# Side-chain replacements in a nanobody against a transposase helix-turn-helix domain

A tryptophan, with its broad indole ring, is the most distinctive residue of the largely helical site examined here. It belongs to the target, a putative transposase helix-turn-helix domain-containing protein from Bacilli.

Target sequence: MTLKGIRLRIYPNKEQQLKIKLNFSYNWFVWNQMLNMMITRYENNPQATFLNAFALNNLLPTLKSYYHWLKEAEITSLQVTNHDLVEAYKKFFKKTRSITQV

The starting binder was a nanobody (VHH) of 118 residues: EVQLVESGGGLVQAGGSLRLSCAASGSISFYVRSRWYRQAPGKQRELVASINNFGNTNYVDSVKGRFTISRDNAENTLYLQMNSLKPEDTAVYYCWDLRYGGDLDEYWGQGTQVTVSS

Predicted starting complex, target first:
């Protein structure tokens, strides 16, 4: 099945633009909260198990209980953020273990 | 690419103070976390202090109450205020940054010598 030659243009109005910008801000906040938590967890216990994206997603309700404004965030975007963060942190962790002995 | 340059090391008598600086320059990236490490002769490099992009700090027990890590975000400069210095604080001190610019990457300074005489 092919939809060649048909494209829908989406031009967000000012209200939609604000919601998009707020959602980026919410995702950046979650990124940093989760990243700092993972780093601190490893610093406190190098034997701690690695947290995957499912584990971070399970922490979102707790995070929203502390930061109520996060309930306005689009939930799927927060889950994508957690997935992307885990992949970035895995890559970094493997790189530093292979190159540095710190 | 980010470059870190330490300064402020030197020779000081026990009980004295030093302030180390670590200036970051280079490519645009998002700051995540900084650390000071030290390495004494014949020993492994050890973490001394850390500060993250929320301003949260941590210290190794041997320096708590004596050392203060801080960061000037506008100047991209990390500091370590070291008070009540002891001979066992003698080491090469290294700054370390974690930054995000599409990938997470760490950066190291070349180190600055701190020598505490009795």
């Amino acid at each position: 099945m092919t939809l060649k030659g048909i494209r829908l243009r989406i031009y967000p109005n000012k209200e939609q633009q604000l919601k998009i910008k707020l959602n980026f801000s919410y995702n950046w906040f979650v990124w940093n909260q989760m990243l700092n938590m993972m780093i601190t967890r490893y610093e406190n216990n190098p034997q701690a198990t690695f947290l995957n994206a499912f584990a971070l997603n399970n922490l979102l309700p707790t995070l929203k209980s502390y930061y109520h404004w996060l309930k306005e965030a689009e939930i799927t975007s927060l889950q994508v953020t957690n997935h992307d963060l885990v992949e970035a942190y895995k890559k970094f962790f493997k790189k530093t273990r292979s190159i540095t002995q710190v | 690419e980010v470059q870190l340059v330490e300064s402020g090391g030197g020779l000081v008598q026990a009980g004295g103070s030093l302030r180390l600086s670590c200036a970051a320059s280079g490519s645009i990236s998002f700051y995540v976390r900084s650390r000071w490490y030290r390495q004494a002769p014949g020993k492994q490099r050890e973490l001394v202090a850390s500060i993250n992009n929320f301003g949260n700090t941590n210290y190794v027990d041997s320096v708590k109450g004596r050392f203060t890590i801080s960061r000037d975000n506008a100047e991209n400069t990390l500091y370590l205020q070291m008070n009540s210095l002891k001979p066992e604080d003698t080491a090469v001190y290294y700054c370390w940054d974690l930054r995000y610019g599409g990938d997470l990457d760490e950066y190291w300074g070349q180190g600055t010598q701190v020598t505490v005489s009795s």

However plausible, all structures and binding effects described here were computed rather than measured. Each candidate was made from, and compared with, the best design so far, called the parent. Numbering is sequential along each chain and follows no antibody scheme.

## F30M+R33Y

F30M+R33Y was predicted to impair binding. In CDR1, Met30 still lay against target Trp28, but Tyr33 only grazed target Asn36. The original arginine had hydrogen-bonded to the target's Asn36 and Thr40, packed against Ile39 and paired with Glu43. Losing these contacts with nothing in return may explain the decline.

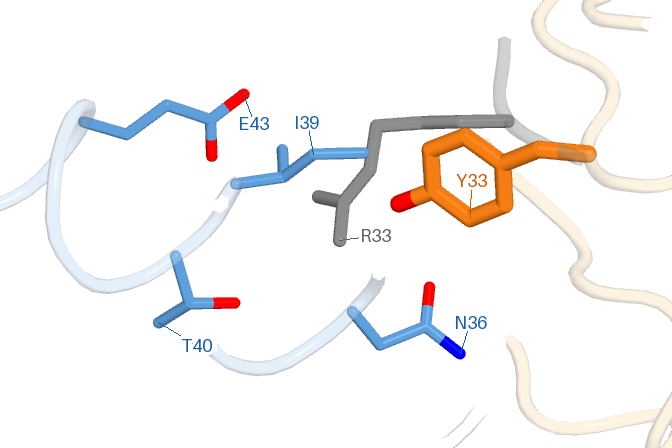
R33Y, with the old side chain in gray, the new one in orange and target Asn36, Ile39, Thr40 and Glu43 in blue. The close-ups each come from a single predicted structure, whose polar contacts are dashed; the text goes by what most predictions agree on, which may be fewer bonds.

## F54N+L104Q+E106V

The sequence containing F54N+L104Q+E106V was predicted to bind more loosely. The binder adopted a different pose, in which Asn54 of CDR2 scarcely reached the target and neither new CDR3 residue held a contact. Leu104 had nestled among target Leu35, Ala88, Tyr89 and Phe92, a hydrophobic patch that presumably suits a polar amide poorly.

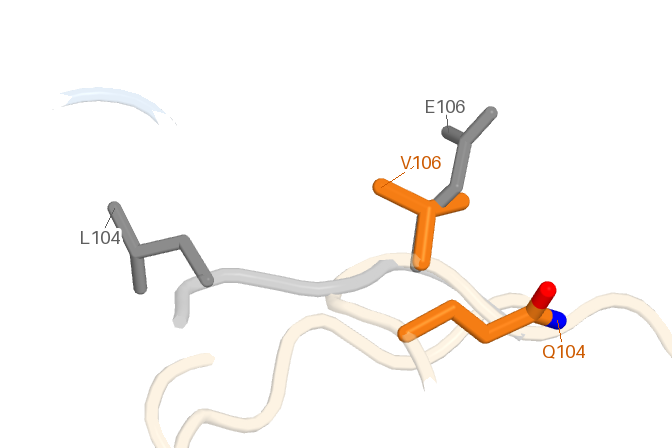
L104Q and E106V, with the old binder laid onto the new pose.

## S50D+N53F+L98I

With S50D+N53F+L98I, predicted affinity fell sharply, and no reliable complex emerged. In CDR2, phenylalanine removed the amide of Asn53, a residue that had hydrogen-bonded to target Asn32 and Asn36, while Asp50 may have brought a like charge near target Glu43. The effect of replacing Leu98, which had rested on target Phe92, could not be separated.

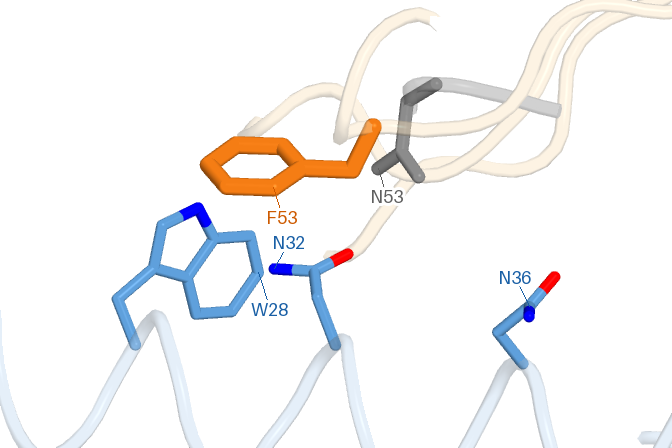
N53F beside target Trp28, Asn32 and Asn36.

## N52T+N58Y+E106P

Computed affinity after N52T+N58Y+E106P stood far below that of the parent. The binder could not be placed with confidence. Previously, Asn52 had touched target Asn36, Glu106 had met target Phe92 and Thr96, and Asn58 had lacked a steady partner. Proline may have distorted CDR3, or the branched threonine may have fitted poorly.

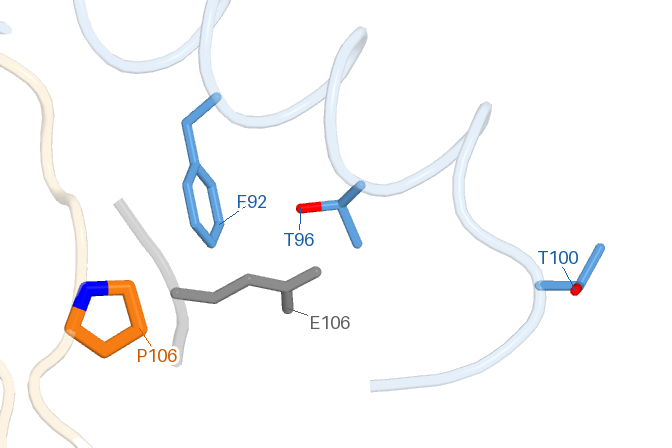
E106P with target Phe92, Thr96 and Thr100.

## Y100F+D105Q

The candidate Y100F+D105Q roughly matched the parent in predicted binding. In CDR3, Phe100 kept the tyrosine's contact with target Trp31 but not with Trp28. Target Lys95 lost both its salt bridge to binder position 105 and its backbone hydrogen bond with binder Leu104, so these links appeared dispensable here. The parent was retained.

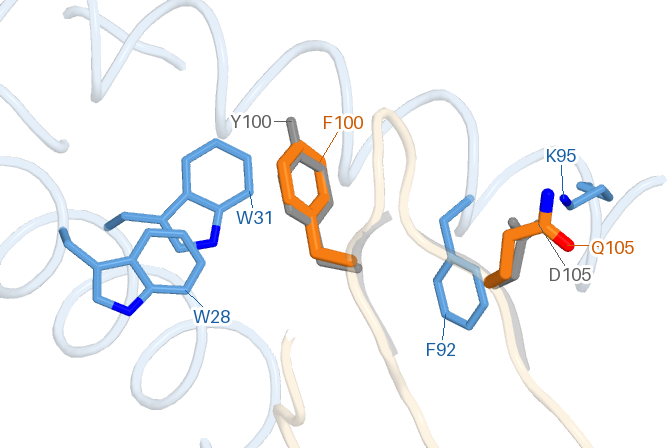
Y100F and D105Q with target Trp28, Trp31, Phe92 and Lys95.

## F30R+N52L

The F30R+N52L mutant was expected to bind more avidly than the parent. Arg30 and Leu52 kept their predecessors' partners, target Trp28 and Asn36 respectively. Elsewhere, binder Val32 moved from target Leu35 to Trp28 and Trp31, and binder Leu104 also reached Trp31. Better burial of these tryptophans may have outweighed the hydrogen bonds that binder Asn53 lost. Both replacements were carried forward.

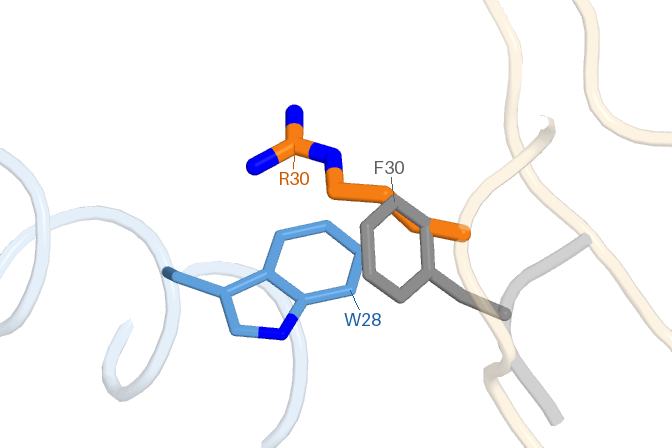
F30R beside target Trp28.

## R33L+D103E

R33L+D103E was computed to impair binding severely. Leu33 touched target Asn36 but lacked the arginine's hydrogen bond and its reach to target Ile39. The longer Glu103 formed a salt bridge with target Lys95 in place of Lys91. Binder Val32 and Leu104 also lost touch with target Trp31 and Tyr89 respectively, suggesting a wider loosening.

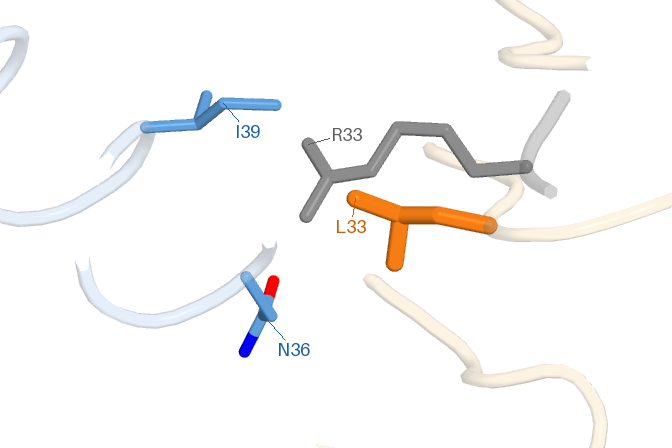
R33L with target Asn36 and Ile39.

## Y31R+V32I+L52D

As modelled, the sequence containing Y31R+V32I+L52D bound much more loosely. Arg31 lost the tyrosine's marginal contact with target Trp28, Ile32 exchanged target Trp31 for Leu35, and Asp52 only brushed target Asn36. A recovered hydrogen bond from binder Asn53 to target Asn32 apparently could not offset the disturbed packing.

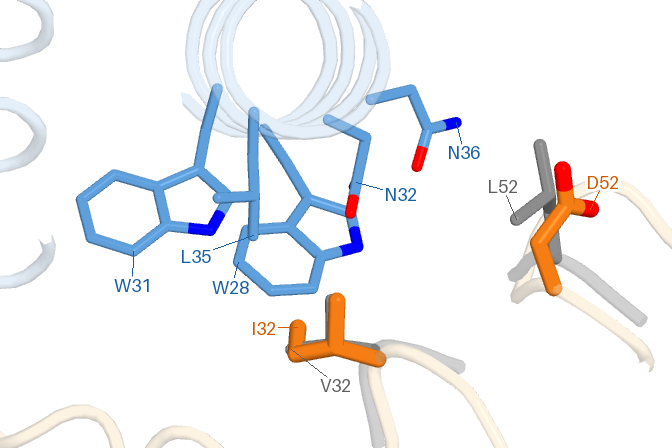
V32I and L52D with target Trp28, Trp31, Asn32, Leu35 and Asn36.

## R35L+L52V+L104F

With R35L+L52V+L104F, computed affinity dropped steeply, and the pose became uncertain. Leucine could not reproduce the salt bridge from binder Arg35 to target Glu43, and Val52 offered less reach toward target Asn36. Phe104 may also have been too bulky for the hollow lined by target Trp31, Leu35, Tyr89 and Phe92.

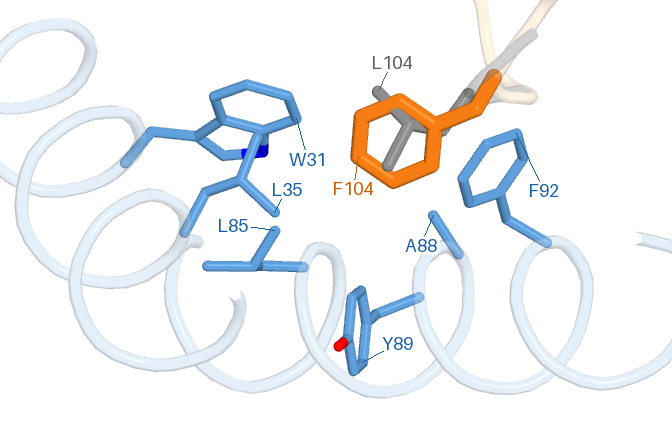
L104F among target Trp31, Leu35, Leu85, Ala88, Tyr89 and Phe92.

## R30K+Y31L+L104F

Predicted affinity after R30K+Y31L+L104F lay far below the parent's. Again no dependable pose was found. Lys30 preserved the charge beside target Trp28, and binder Tyr31 had hardly touched the target. Crowding by Phe104, shared with the preceding candidate, was therefore the likeliest explanation, although that replacement was never tested alone.

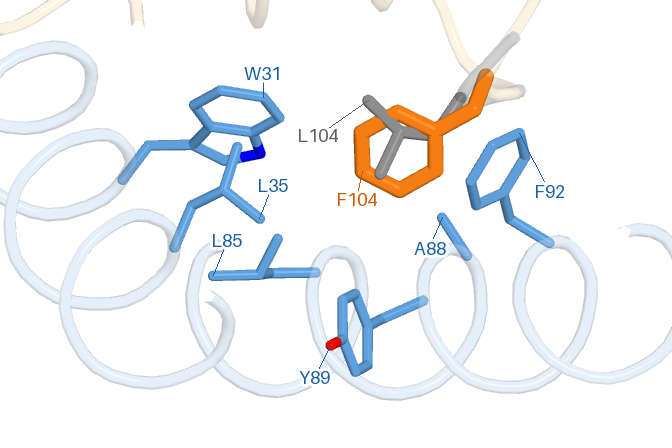
L104F with nearby target residues, including Trp31, Leu35, Tyr89 and Phe92.

## R30Q+V32S+F54T+Y100F

The candidate R30Q+V32S+F54T+Y100F greatly underperformed the parent in predicted binding. Gln30 stayed on target Trp28, but Phe100 left it, and Ser32 lost both tryptophans. Thr54 gave up the phenylalanine's packing against target Phe29 and Asn32. Small polar side chains at binder positions 32 and 54 probably covered this aromatic surface poorly.

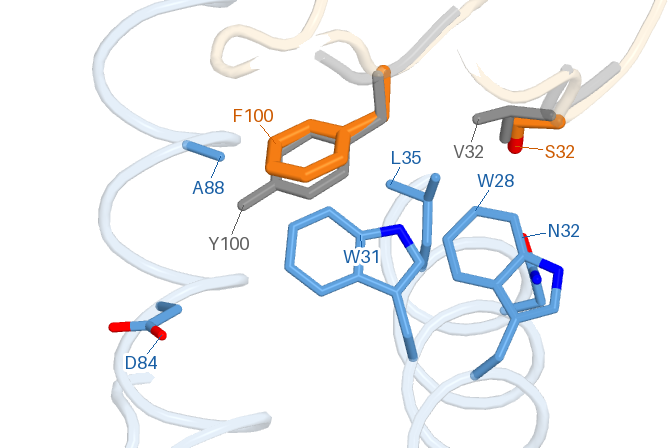
V32S and Y100F with target residues including Trp28, Trp31, Asn32 and Leu35.

## R30K+L52M+D105N

The R30K+L52M+D105N mutant was expected to bind about as well as the parent. Lys30 remained against target Trp28 and Met52 against target Asn36, while Asn105 replaced the salt bridge to target Lys95 with a hydrogen bond. Each conservative replacement thus seemed to preserve its predecessor's role, but none was carried forward.

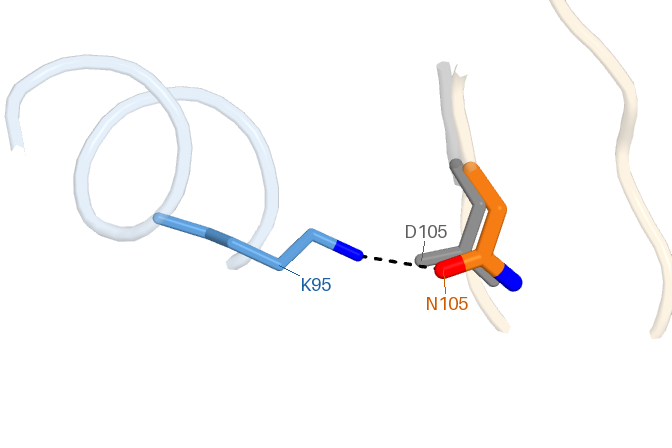
D105N beside target Lys95.

## V32G+Y100F+L104T

V32G+Y100F+L104T was predicted to weaken binding greatly, and it yielded no trustworthy complex. All three original residues had contacted target Trp31. Because Y100F had been tolerated in an earlier candidate, suspicion fell on the missing side chain of Gly32 and on the small, polar Thr104, neither well suited to covering hydrophobic surface.

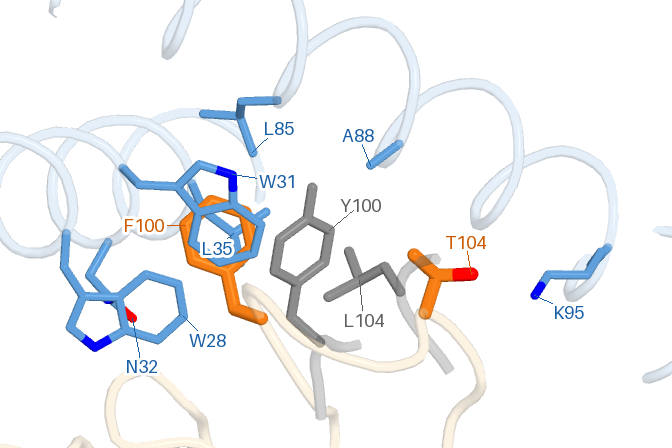
L104T and Y100F, laid onto the earlier design's pose, with target residues including Trp28, Trp31, Leu35 and Lys95.

## Y31R+V32I+L52N+R99Y

The sequence containing Y31R+V32I+L52N+R99Y was computed to bind far more loosely. Arg31 and Tyr99 had no lasting partners, and Asn52 still met target Asn36. Ile32 left both tryptophans for target Leu35, and binder Leu104 lost target Trp31. Binder Arg33 and Asn53 regained polar contacts, which suggested that these were worth less here than the lost packing.

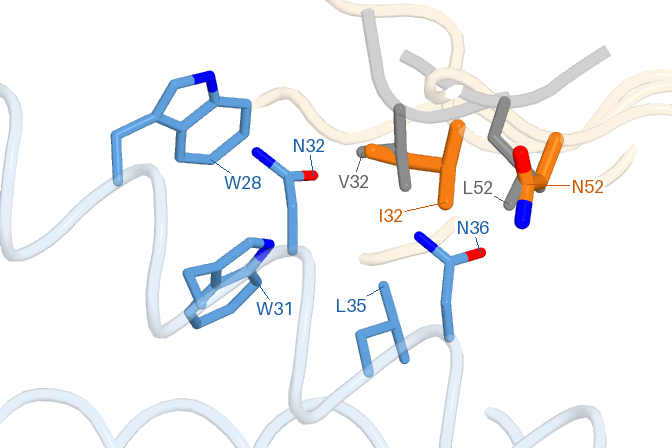
V32I and L52N with target Trp28, Trp31, Asn32, Leu35 and Asn36.

## V32G+L52A+L104V

With V32G+L52A+L104V, modelled affinity fell steeply, and no convincing pose remained. Every replacement shortened a hydrophobic side chain that had been in contact: Val32 with the tryptophans, Leu52 with target Asn36, and Leu104 with the hollow beside target Phe92. Too little packing surface presumably survived.

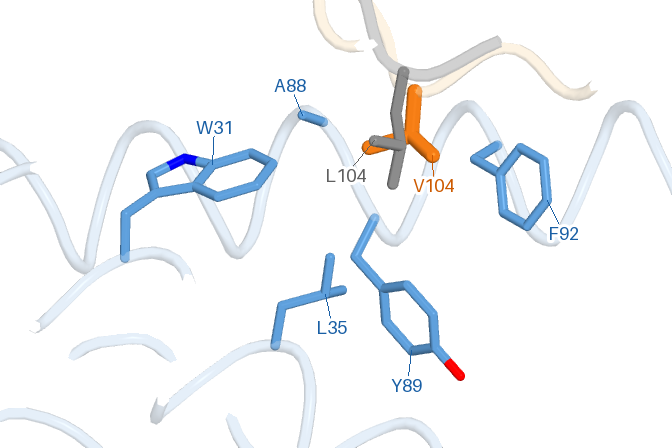
L104V, laid onto the earlier design's pose, with target Trp31, Leu35, Ala88, Tyr89 and Phe92.

## R33F+N53D+N56I+L98I

Predicted affinity after R33F+N53D+N56I+L98I stood above that of the parent. Phe33, replacing a hydrogen-bonding arginine, lay against target Leu35 and Asn36, and Ile98 reached the same leucine while keeping target Phe92. In CDR2, Ile56 brought a previously unengaged position onto target Phe29 and Tyr67, and Asp53 settled against target Asn32 with a backbone hydrogen bond.

Binder Arg35 gained hydrogen bonds to target Asn36 and Thr40, perhaps assuming the polar role of Arg33. This broader interface plausibly compensated for binder Val32 losing target Trp31 and binder Tyr100 losing target Trp28. All four replacements were carried forward, with their individual contributions unresolved.

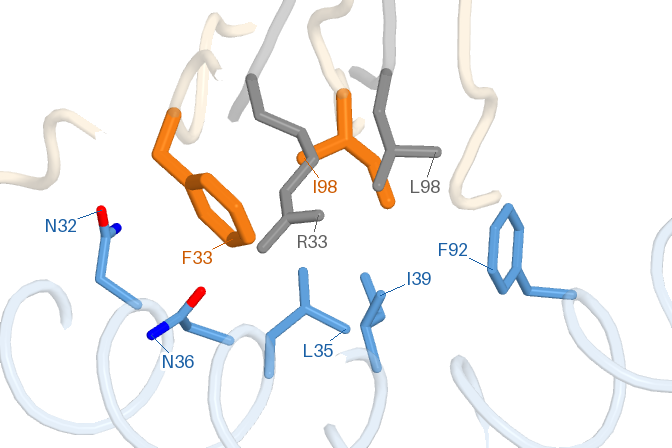
R33F and L98I with target Asn32, Leu35, Asn36, Ile39 and Phe92.

## R35K+L52R

The candidate R35K+L52R fell far short of the parent in predicted binding, and its placement was unresolved. Lysine kept the charge of binder Arg35 but lacked the guanidinium group that probably let it engage target Asn36, Thr40 and Glu43 together. Arg52 added bulk and charge where leucine had fitted against target Gln33 and Asn36.

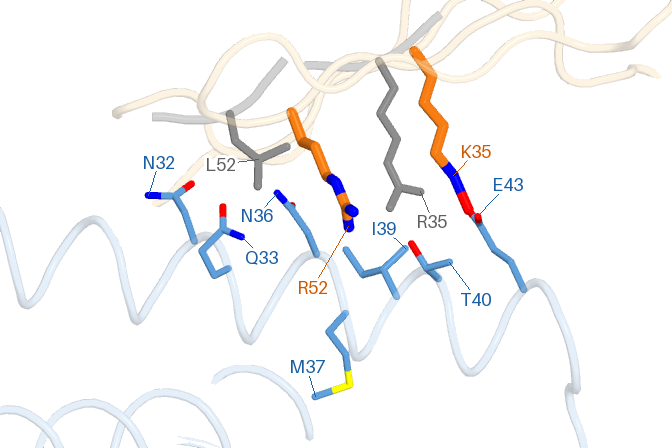
R35K and L52R with target residues including Gln33, Asn36, Thr40 and Glu43.

## R30M+R35K+L52I

The R30M+R35K+L52I mutant was expected to bind far less avidly than the parent. It too lacked a reliable pose. Met30 had earlier maintained contact with target Trp28, so the recurring R35K was a stronger suspect. However, Ile52 branches close to the backbone, as did the threonine and valine in other poorly ranked candidates, and may have contributed.

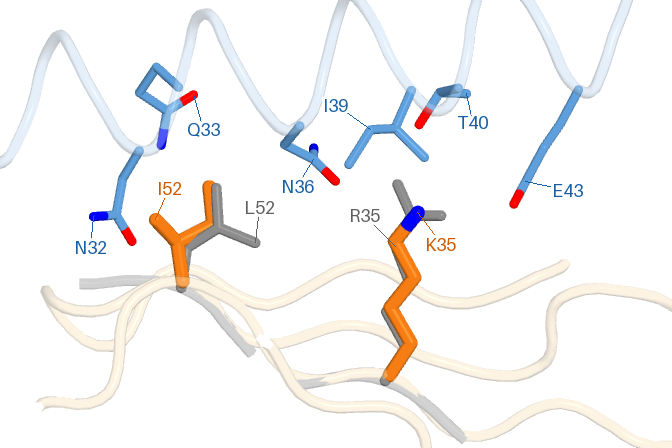
L52I and R35K, laid onto the earlier design's pose, with target residues including Gln33, Asn36, Thr40 and Glu43.

## I28S+F54L+R99Y

I28S+F54L+R99Y was predicted to improve binding. Leu54 kept the phenylalanine's contacts with target Phe29 and Trp69, and the neighbouring binder Asp53 gained packing against Phe29. Binder positions 28 and 99 held no steady contact before or after. The smaller leucine may have let CDR2 sit closer, but the contacts explain little of the gain. All three replacements were kept.

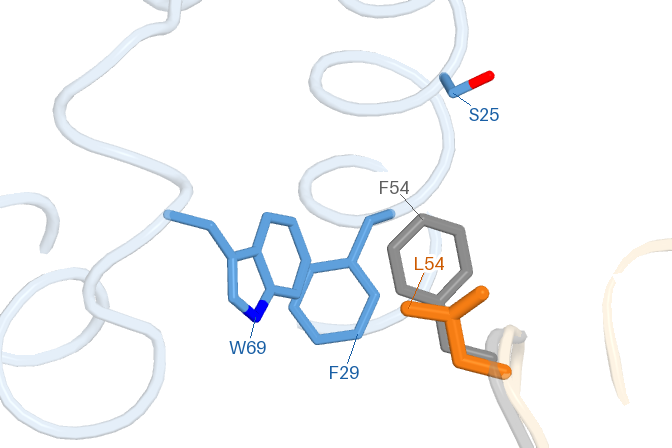
F54L with target Ser25, Phe29 and Trp69.

## The combined replacements

The best design overall carried I28S+F30R+R33F+N52L+N53D+F54L+N56I+L98I+R99Y. It was predicted to bind far better than the starting nanobody, and its interface was modelled with confidence.

Final sequence: EVQLVESGGGLVQAGGSLRLSCAASGSSSRYVFSRWYRQAPGKQRELVASILDLGITNYVDSVKGRFTISRDNAENTLYLQMNSLKPEDTAVYYCWDIYYGGDLDEYWGQGTQVTVSS

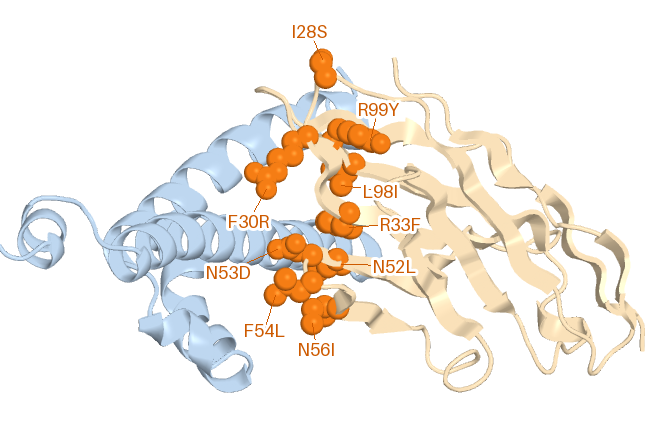
The whole final complex, with the target in pale blue, the binder in pale orange and the side chains that differ from the start as orange spheres.

The predictions favored closely fitted hydrophobic side chains across the target's helices. Binder Val32 lay against target Trp28, an aromatic ring at position 100 covered target Trp31, and Leu104 sat among target Leu35, Ala88 and Phe92. Binder Phe33 and Ile98 added cover over target Leu35, while Leu54 and Ile56 engaged the patch formed by target Phe29, Tyr67 and Trp69. Leucine or methionine suited binder position 52. The main polar anchor appeared to be binder Arg35, facing target Asn36, Thr40 and Glu43, whereas binder positions 30 and 105 accepted some variation.

Because replacements always came in groups, the cautions are inferences. The predictions disfavored shrinking, enlarging or adding polarity to binder Val32 and Leu104, placing small polar residues at position 54, and using charged, very small or β-branched residues at position 52. They also argued against exchanging Arg35, even for lysine.